# Fitting a minibinder to a DUF995 protein

How does a small protein grip a surface that mixes oily side chains, positively charged arginines and exposed backbone? Each calls for a different partner, and this site on a DUF995 domain-containing protein from Alphaproteobacteria has all three.

Target sequence: MISALAIALALAVQTPTAADLAPVFGNTLLSTYPDGRTAKAWLTPDGRFTGQGRQGVRNGGTWRVRDGKLCFSLRRPIIVPGAYCTPIVRGGIGTRWTATAFTGETITVELVAGR

Starting 94-residue binder: GLDPESDDFDPDFMDKIVSIAWKYFPDFKKGKLDEEEVKKELMEKLGIDEENAENILEFMIFFFKDVKNKNIKTKKKLKKEFLEYSVPGIPASN

A model of the two together, with the target as the first chain:
Amino acid sequence: MISALAIALALAVQTPTAADLAPVFGNTLLSTYPDGRTAKAWLTPDGRFTGQGRQGVRNGGTWRVRDGKLCFSLRRPIIVPGAYCTPIVRGGIGTRWTATAFTGETITVELVAGR
Amino acid sequence: GLDPESDDFDPDFMDKIVSIAWKYFPDFKKGKLDEEEVKKELMEKLGIDEENAENILEFMIFFFKDVKNKNIKTKKKLKKEFLEYSVPGIPASN
């Protein structure tokens, strides 16, 4: 017999969707690298992003949700082959998690208020 | 435009850009860089339109300005630095 609590817990583990990215819009995904350098990404609801890498170079392209992951296509300044994906983490301002960076390094990511 | 997620995207795309950067870096250091020549070569070698070539050229000039006083003597060292500057702001991997 499945209880209401068990059903609620099962629903809570549903695959993330684009709606789970709503807190990101208008705010900053801040990445901190092992050496202390930071990088930033800004997503808009229309499927575009801009960013600034750890050397200060501005970049941009598109994003989409694929198989419950946030996936980026890098277009500016240089088109880079492949899709670059990361699991979607639910949460509002102040949510922190670890991810694998473009370089393969483990980074700490935080959703920070504002641009 | 180009689709970097397509299976038929040129796998040598980045290496071609690095090779062009290596070819023209001496001209830049001597104050003799011909930007139109670089843009034309980017368009021809990469099969990209003028807007994309201008974006790459702008990045390449920024890169050249920032590394001109580093002791870069080999194409491999230039490639390493170029790739470092190309690291984007996204928290994601391939």

Every structure and outcome here is computed rather than measured. Each trial applies swaps to the current lead, initially the starting binder, and is judged against it.

Trial 1. Problem: In the binder's tail, I90 rests against target F49, F72, L74 and Y84, while S93 touches target C85 and T100. What does I90Q+S93T do? Solution: The predicted effect is strongly negative. No reliable pose emerges. Putting polar glutamine on an oily patch may be costly, but neither swap is isolated.

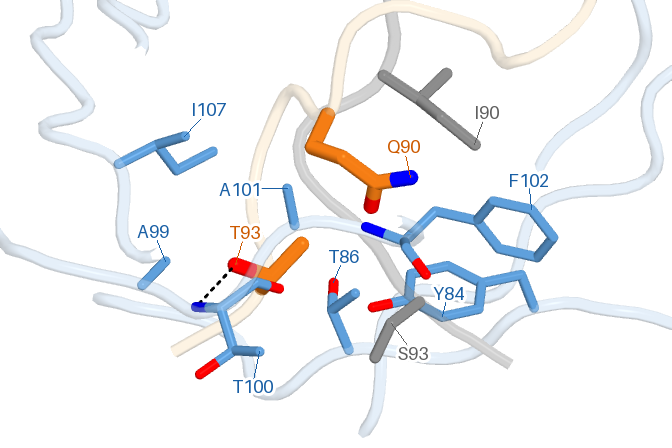
I90Q+S93T near target Y84, T100 and F102, with old side chains gray, new ones orange and target residues blue. The close-ups each come from a single predicted structure, whose polar contacts are dashed; the text counts only contacts that most of the models share.

Trial 2. Problem: Tail residue A92 nestles against target F72, Y84, C85 and T86, hydrogen-bonding to the F102 backbone. How does A92Y fare? Solution: It is predicted to impair binding. The pose shifts and the backbone bond moves to target T100, suggesting that tyrosine cannot fit alanine's niche.

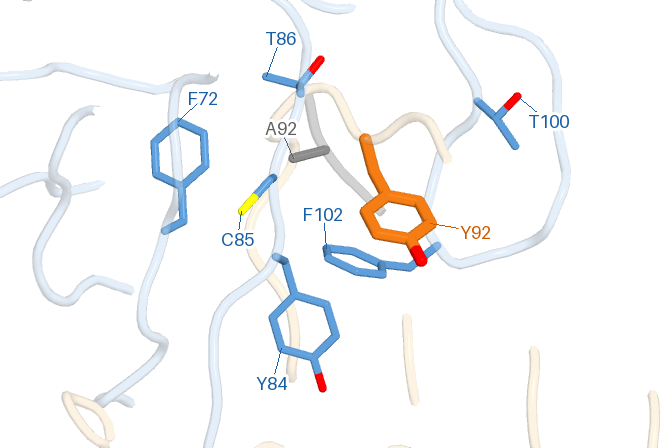
A92Y beside target F72, Y84 and F102.

Trial 3. Problem: What about A92H, in that same niche by target F72 and Y84? Solution: It is far inferior by the score. Histidine keeps target Y84 but loses F72, C85 and T86, and its backbone bond also moves to T100. Bulk is again the likely cause.

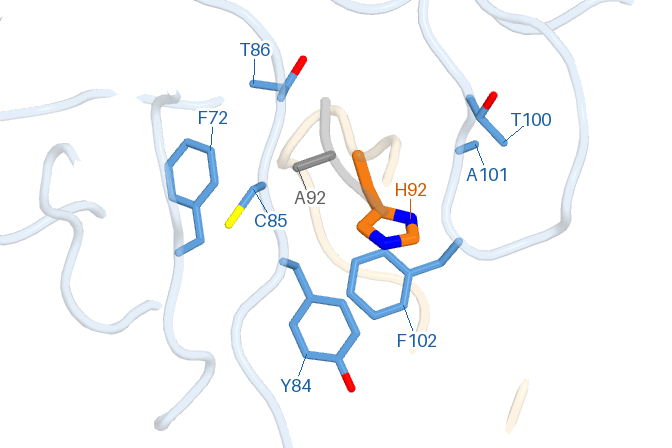
A92H beside target Y84 and T100.

Trial 4. Problem: Binder N55, in helix 3, hydrogen-bonds to target R76. What follows from N55Q? Solution: This swap is predicted to improve binding and is carried forward. Glutamine bonds to the backbone of target R75 and P77 and touches I78. Its extra methylene probably brings the amide within reach of that backbone, though contacts also rearrange near the binder's N terminus.

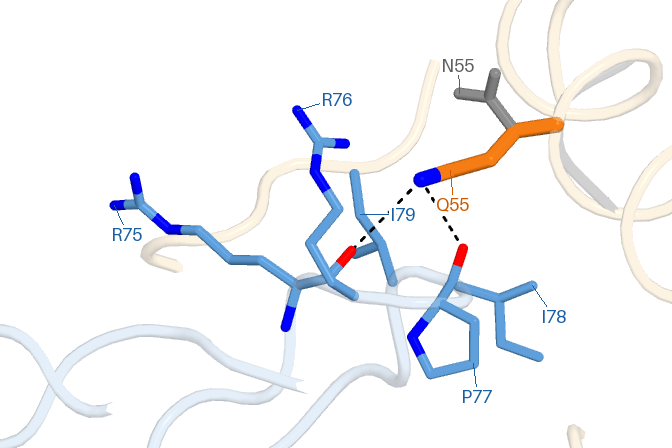
N55Q by target R75 through I79, with the old binder laid onto the new pose.

Trial 5. Problem: Binder loop residue D8 shares a backbone hydrogen bond with target G82, and N52 in helix 3 grazes target I79. How does D8V+N52W compare? Solution: It is superior by the score and becomes the current lead. Tryptophan lies against target I79 and P81 and bonds to the I79 backbone, while valine only brushes P81 and G82. The broad indole ring plausibly helps by covering oily surface, but neither swap is tested alone.

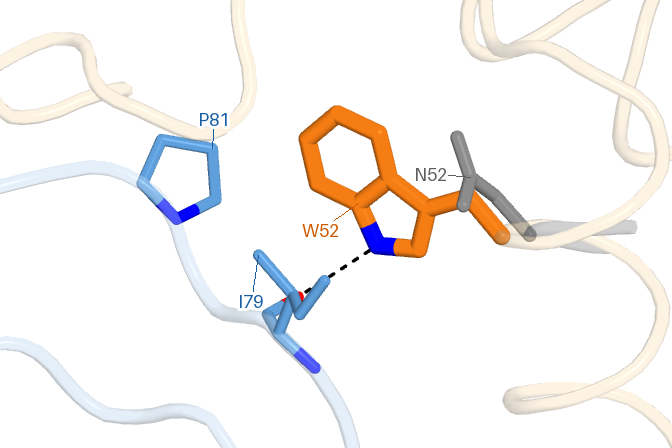
N52W beside target I79 and P81.

Trial 6. Problem: Binder S86, in helix 4, skims target F102, and A92 fills its niche. What does S86T+A92Y bring? Solution: It is predicted to impair binding greatly. Threonine only grazes target L74 and P77, while tyrosine loses F72, C85 and T86, possibly through crowding.

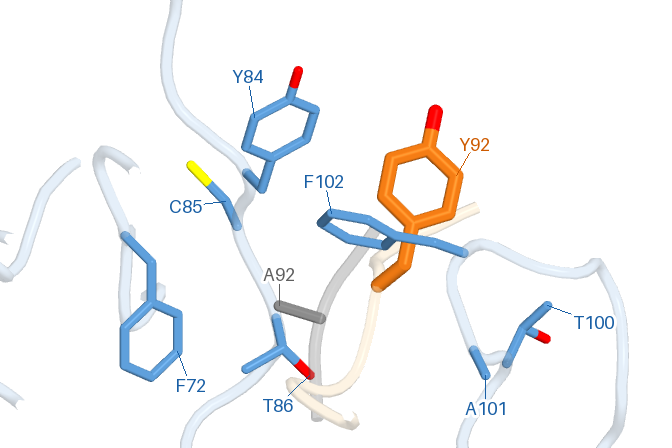
A92Y near target C85, T86 and T100.

Trial 7. Problem: Binder A92 and S93 bond to the backbone of target F102 and C85, respectively. What happens with A92Y+S93N? Solution: The predicted effect is large and negative. Asparagine keeps the bond to target C85 and touches P87 instead of T100. Tyrosine again switches backbone partner, which may disturb the tail.

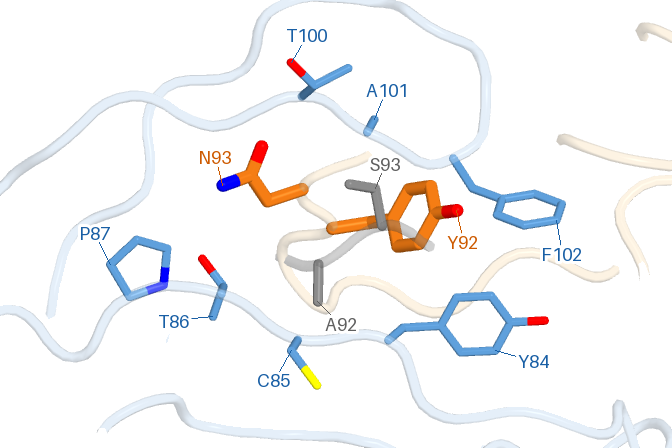
A92Y+S93N near target C85, P87 and T100.

Trial 8. Problem: Binder E84, in helix 4, forms salt bridges with target R37 and R54, while A92 adjoins target F72. How does E84D+A92Y do? Solution: The pair is inferior by the score. The shorter aspartate retains the bridges and touches target Q55, so the displaced residue 92 seems the likelier cause.

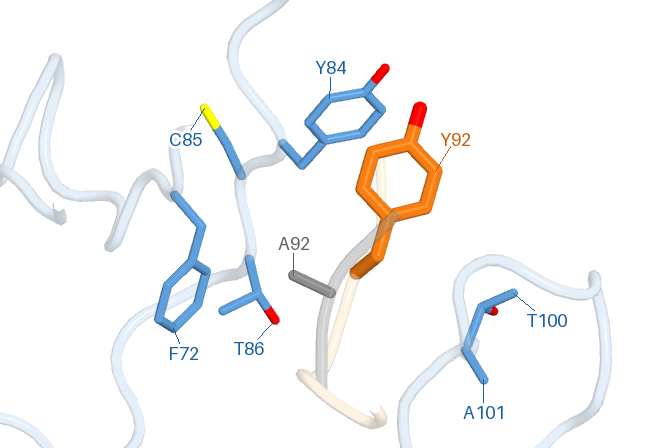
A92Y near target F72, Y84 and T100.

Trial 9. Problem: P4, in the binder's opening loop, touches target I79 and bonds through its backbone to R75. What does P4L change? Solution: It is predicted to impair binding severely. Leucine makes only glancing contact, and binder S6 and D7 lose their backbone bonds to target G82 and A83. Proline's rigid ring may hold this loop in shape.

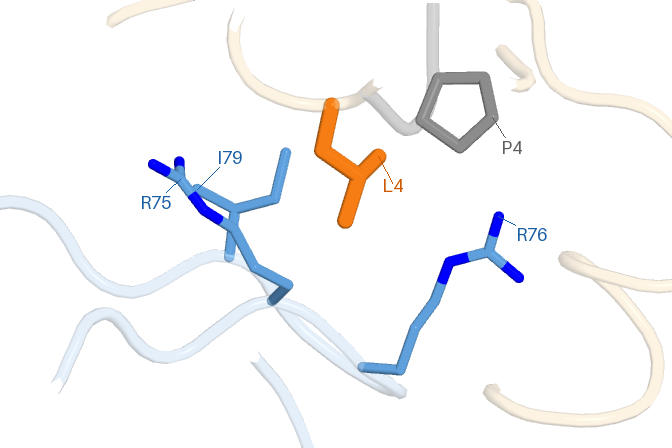
P4L by target R75 and I79, with the old binder laid onto the new pose.

Trial 10. Problem: In the binder's tail, V87 meets target T103 and A92 meets target F72. What comes of V87F+A92Y? Solution: The design is far inferior by the score. Both new rings contact target Y84 and F102, while binder D7 loses target A83. The added bulk may unsettle neighbouring parts of the interface.

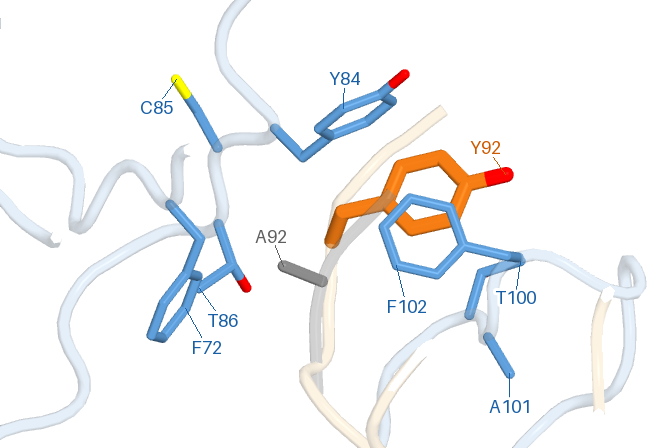
A92Y near target Y84, A101 and F102.

Trial 11. Problem: Binder V8 brushes target P81 and G82, and tail residue P88 lies against target N59, L74 and F102. What about V8K+P88D? Solution: The predicted effect is negative. The pose shifts, lysine finds no lasting partner, and aspartate forms a salt bridge with target R54. That bridge may not repay the loss of proline's nonpolar contacts.

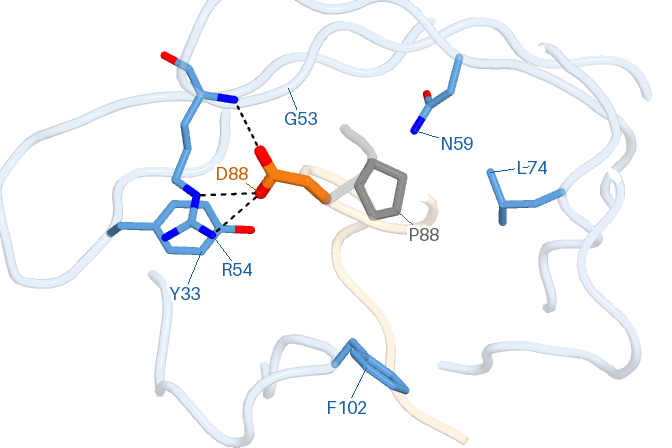
P88D among target R54, N59, L74 and F102.

Trial 12. Problem: Binder F13, in helix 1, leans on target V80 and P81. How does F13M fare? Solution: It is predicted to impair binding sharply. Methionine meets target I78 and I79 instead, and the binder's opening loop loses bonds to target R75 and G82. A flexible chain may brace this region less well than a flat ring.

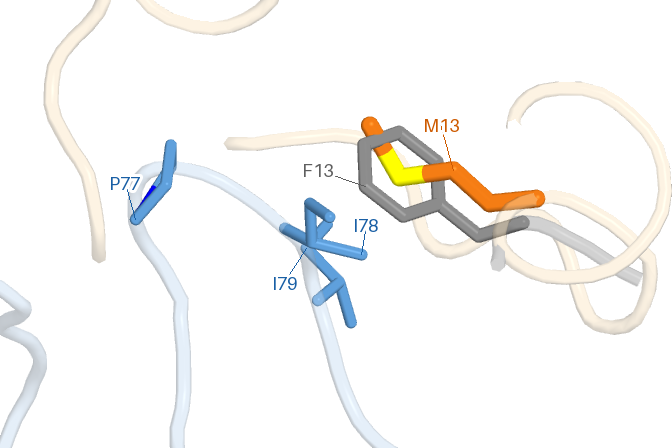
F13M by target I78 and I79, with the old binder laid onto the new pose.

Trial 13. Problem: Binder P4 contacts target R75 and I79, and S86 skims target F102. What does P4L+S86T do? Solution: It is inferior by the score. Leucine touches target I79 but lacks the R75 bond, again suggesting a loosened loop. Threonine still only skims F102, so its contacts do not explain why the setback is smaller than with P4L alone.

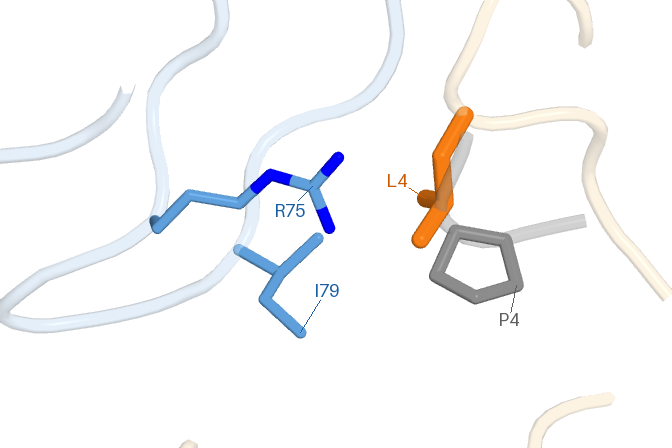
P4L beside target R75 and I79.

Trial 14. Problem: Binder V87 sits against target T103. What does V87F do by itself? Solution: Its predicted effect is strongly negative. The ring reaches target Y33, A101 and F102, but binder D7 and Y85 lose target A83 and V57, respectively. Making room for it apparently costs contacts elsewhere.

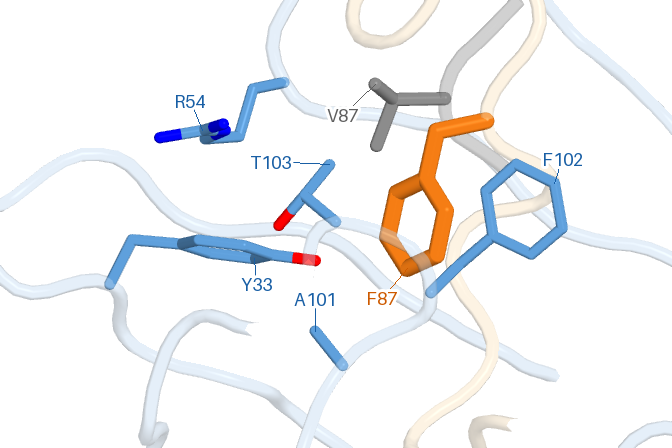
V87F among target Y33, F102 and T103.

Trial 15. Problem: Binder A92 still adjoins target F72, Y84, C85 and T86. How does A92Y alone affect the current lead? Solution: It is far inferior by the score. The backbone bond moves to target T100, and binder P91 loses its bond to target T86, consistent with crowding. The milder result in trial 8 suggests that E84D offsets some of the cost.

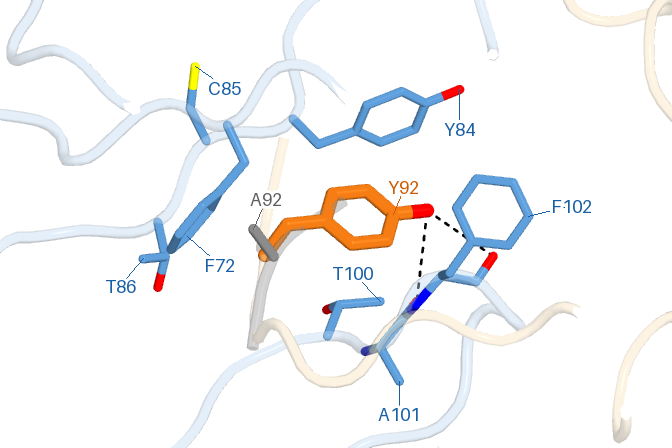
A92Y near target T86, T100 and F102.

Trial 16. Problem: Binder P4 and A92 bond to target R75 and F102, respectively. What happens with P4L+A92Y? Solution: Together they are predicted to impair binding greatly. The pose shifts, leucine makes only faint contacts, and tyrosine bonds to target T100 through its backbone. Both ends of the binder seem disturbed.

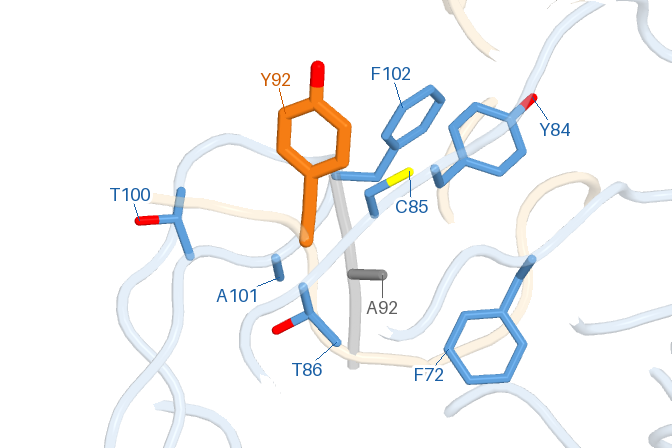
A92Y near target F72, T100 and F102.

Trial 17. Problem: Binder Y85, in helix 4, touches target V57, and S93 bonds to the backbone of target C85. How does Y85L+S93G compare? Solution: The predicted effect is negative. Leucine keeps target V57 and adds target Q55, while glycine bonds to T100 instead of C85. Glycine's flexibility may let the tail slip, though the swaps are not separated.

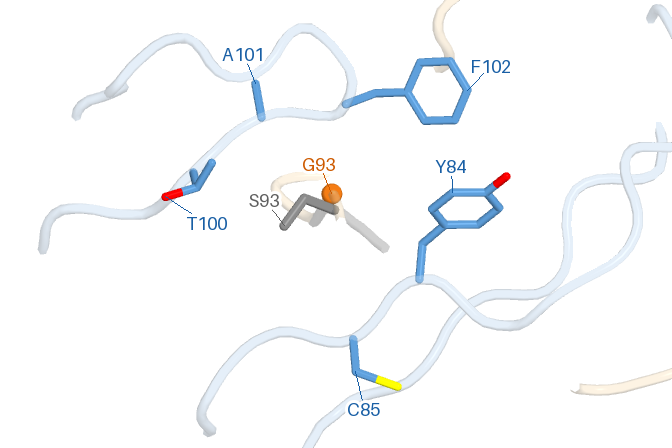
S93G near target C85 and T100.

Trial 18. Problem: F9, in the binder's opening loop, rests on target Y84. What follows from F9L? Solution: It is far inferior by the score. Leucine has no stable target contact, and binder D7 loses target A83. The aromatic ring probably supplies reach that leucine lacks.

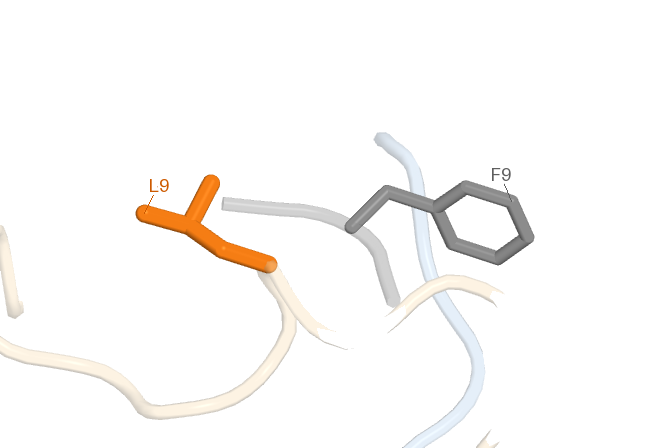
F9L, with the old binder laid onto the new pose and no target residue close enough to draw.

The best design overall carries D8V+N52W+Q at position 55, from trials 5 and 4. It is far superior to the start by the score, and its interface is predicted with confidence.

Final sequence (D8V+N52W+N55Q): GLDPESDVFDPDFMDKIVSIAWKYFPDFKKGKLDEEEVKKELMEKLGIDEEWAEQILEFMIFFFKDVKNKNIKTKKKLKKEFLEYSVPGIPASN

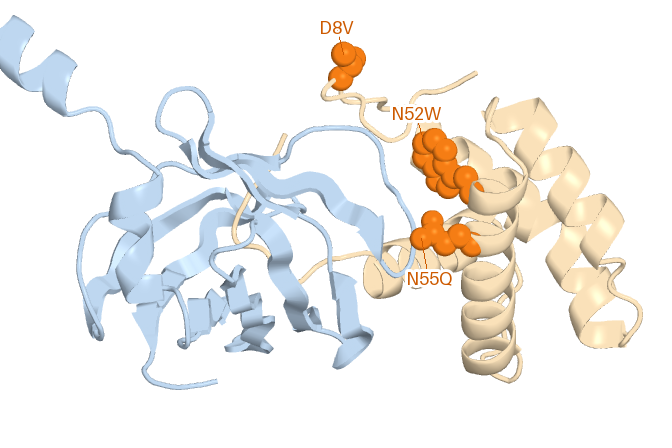
The final complex, with the target pale blue, the binder pale orange and changed side chains as orange spheres.

The predictions favor a binder that offers the target's R75 to P81 stretch both nonpolar cover and hydrogen bonds to its backbone. Binder Q55 and W52 supply both, although W52 is only tested alongside V8. Binder I56 and F59 add oily contact with target I78. Nearby, the predictions favor proline at binder position 4 and aromatic rings at 9 and 13, while acidic E5, D7 and E84 pair with target arginines.

In the binder's tail, they favor a close fit: compact V87 and P88, hydrophobic I90, tiny A92 and backbone-bonded S93, with the evidence for 88, 90 and 93 coming only from paired swaps. They argue against large rings at 87 or 92, and against trading the rigid side chains at 4, 9 and 13 for flexible ones.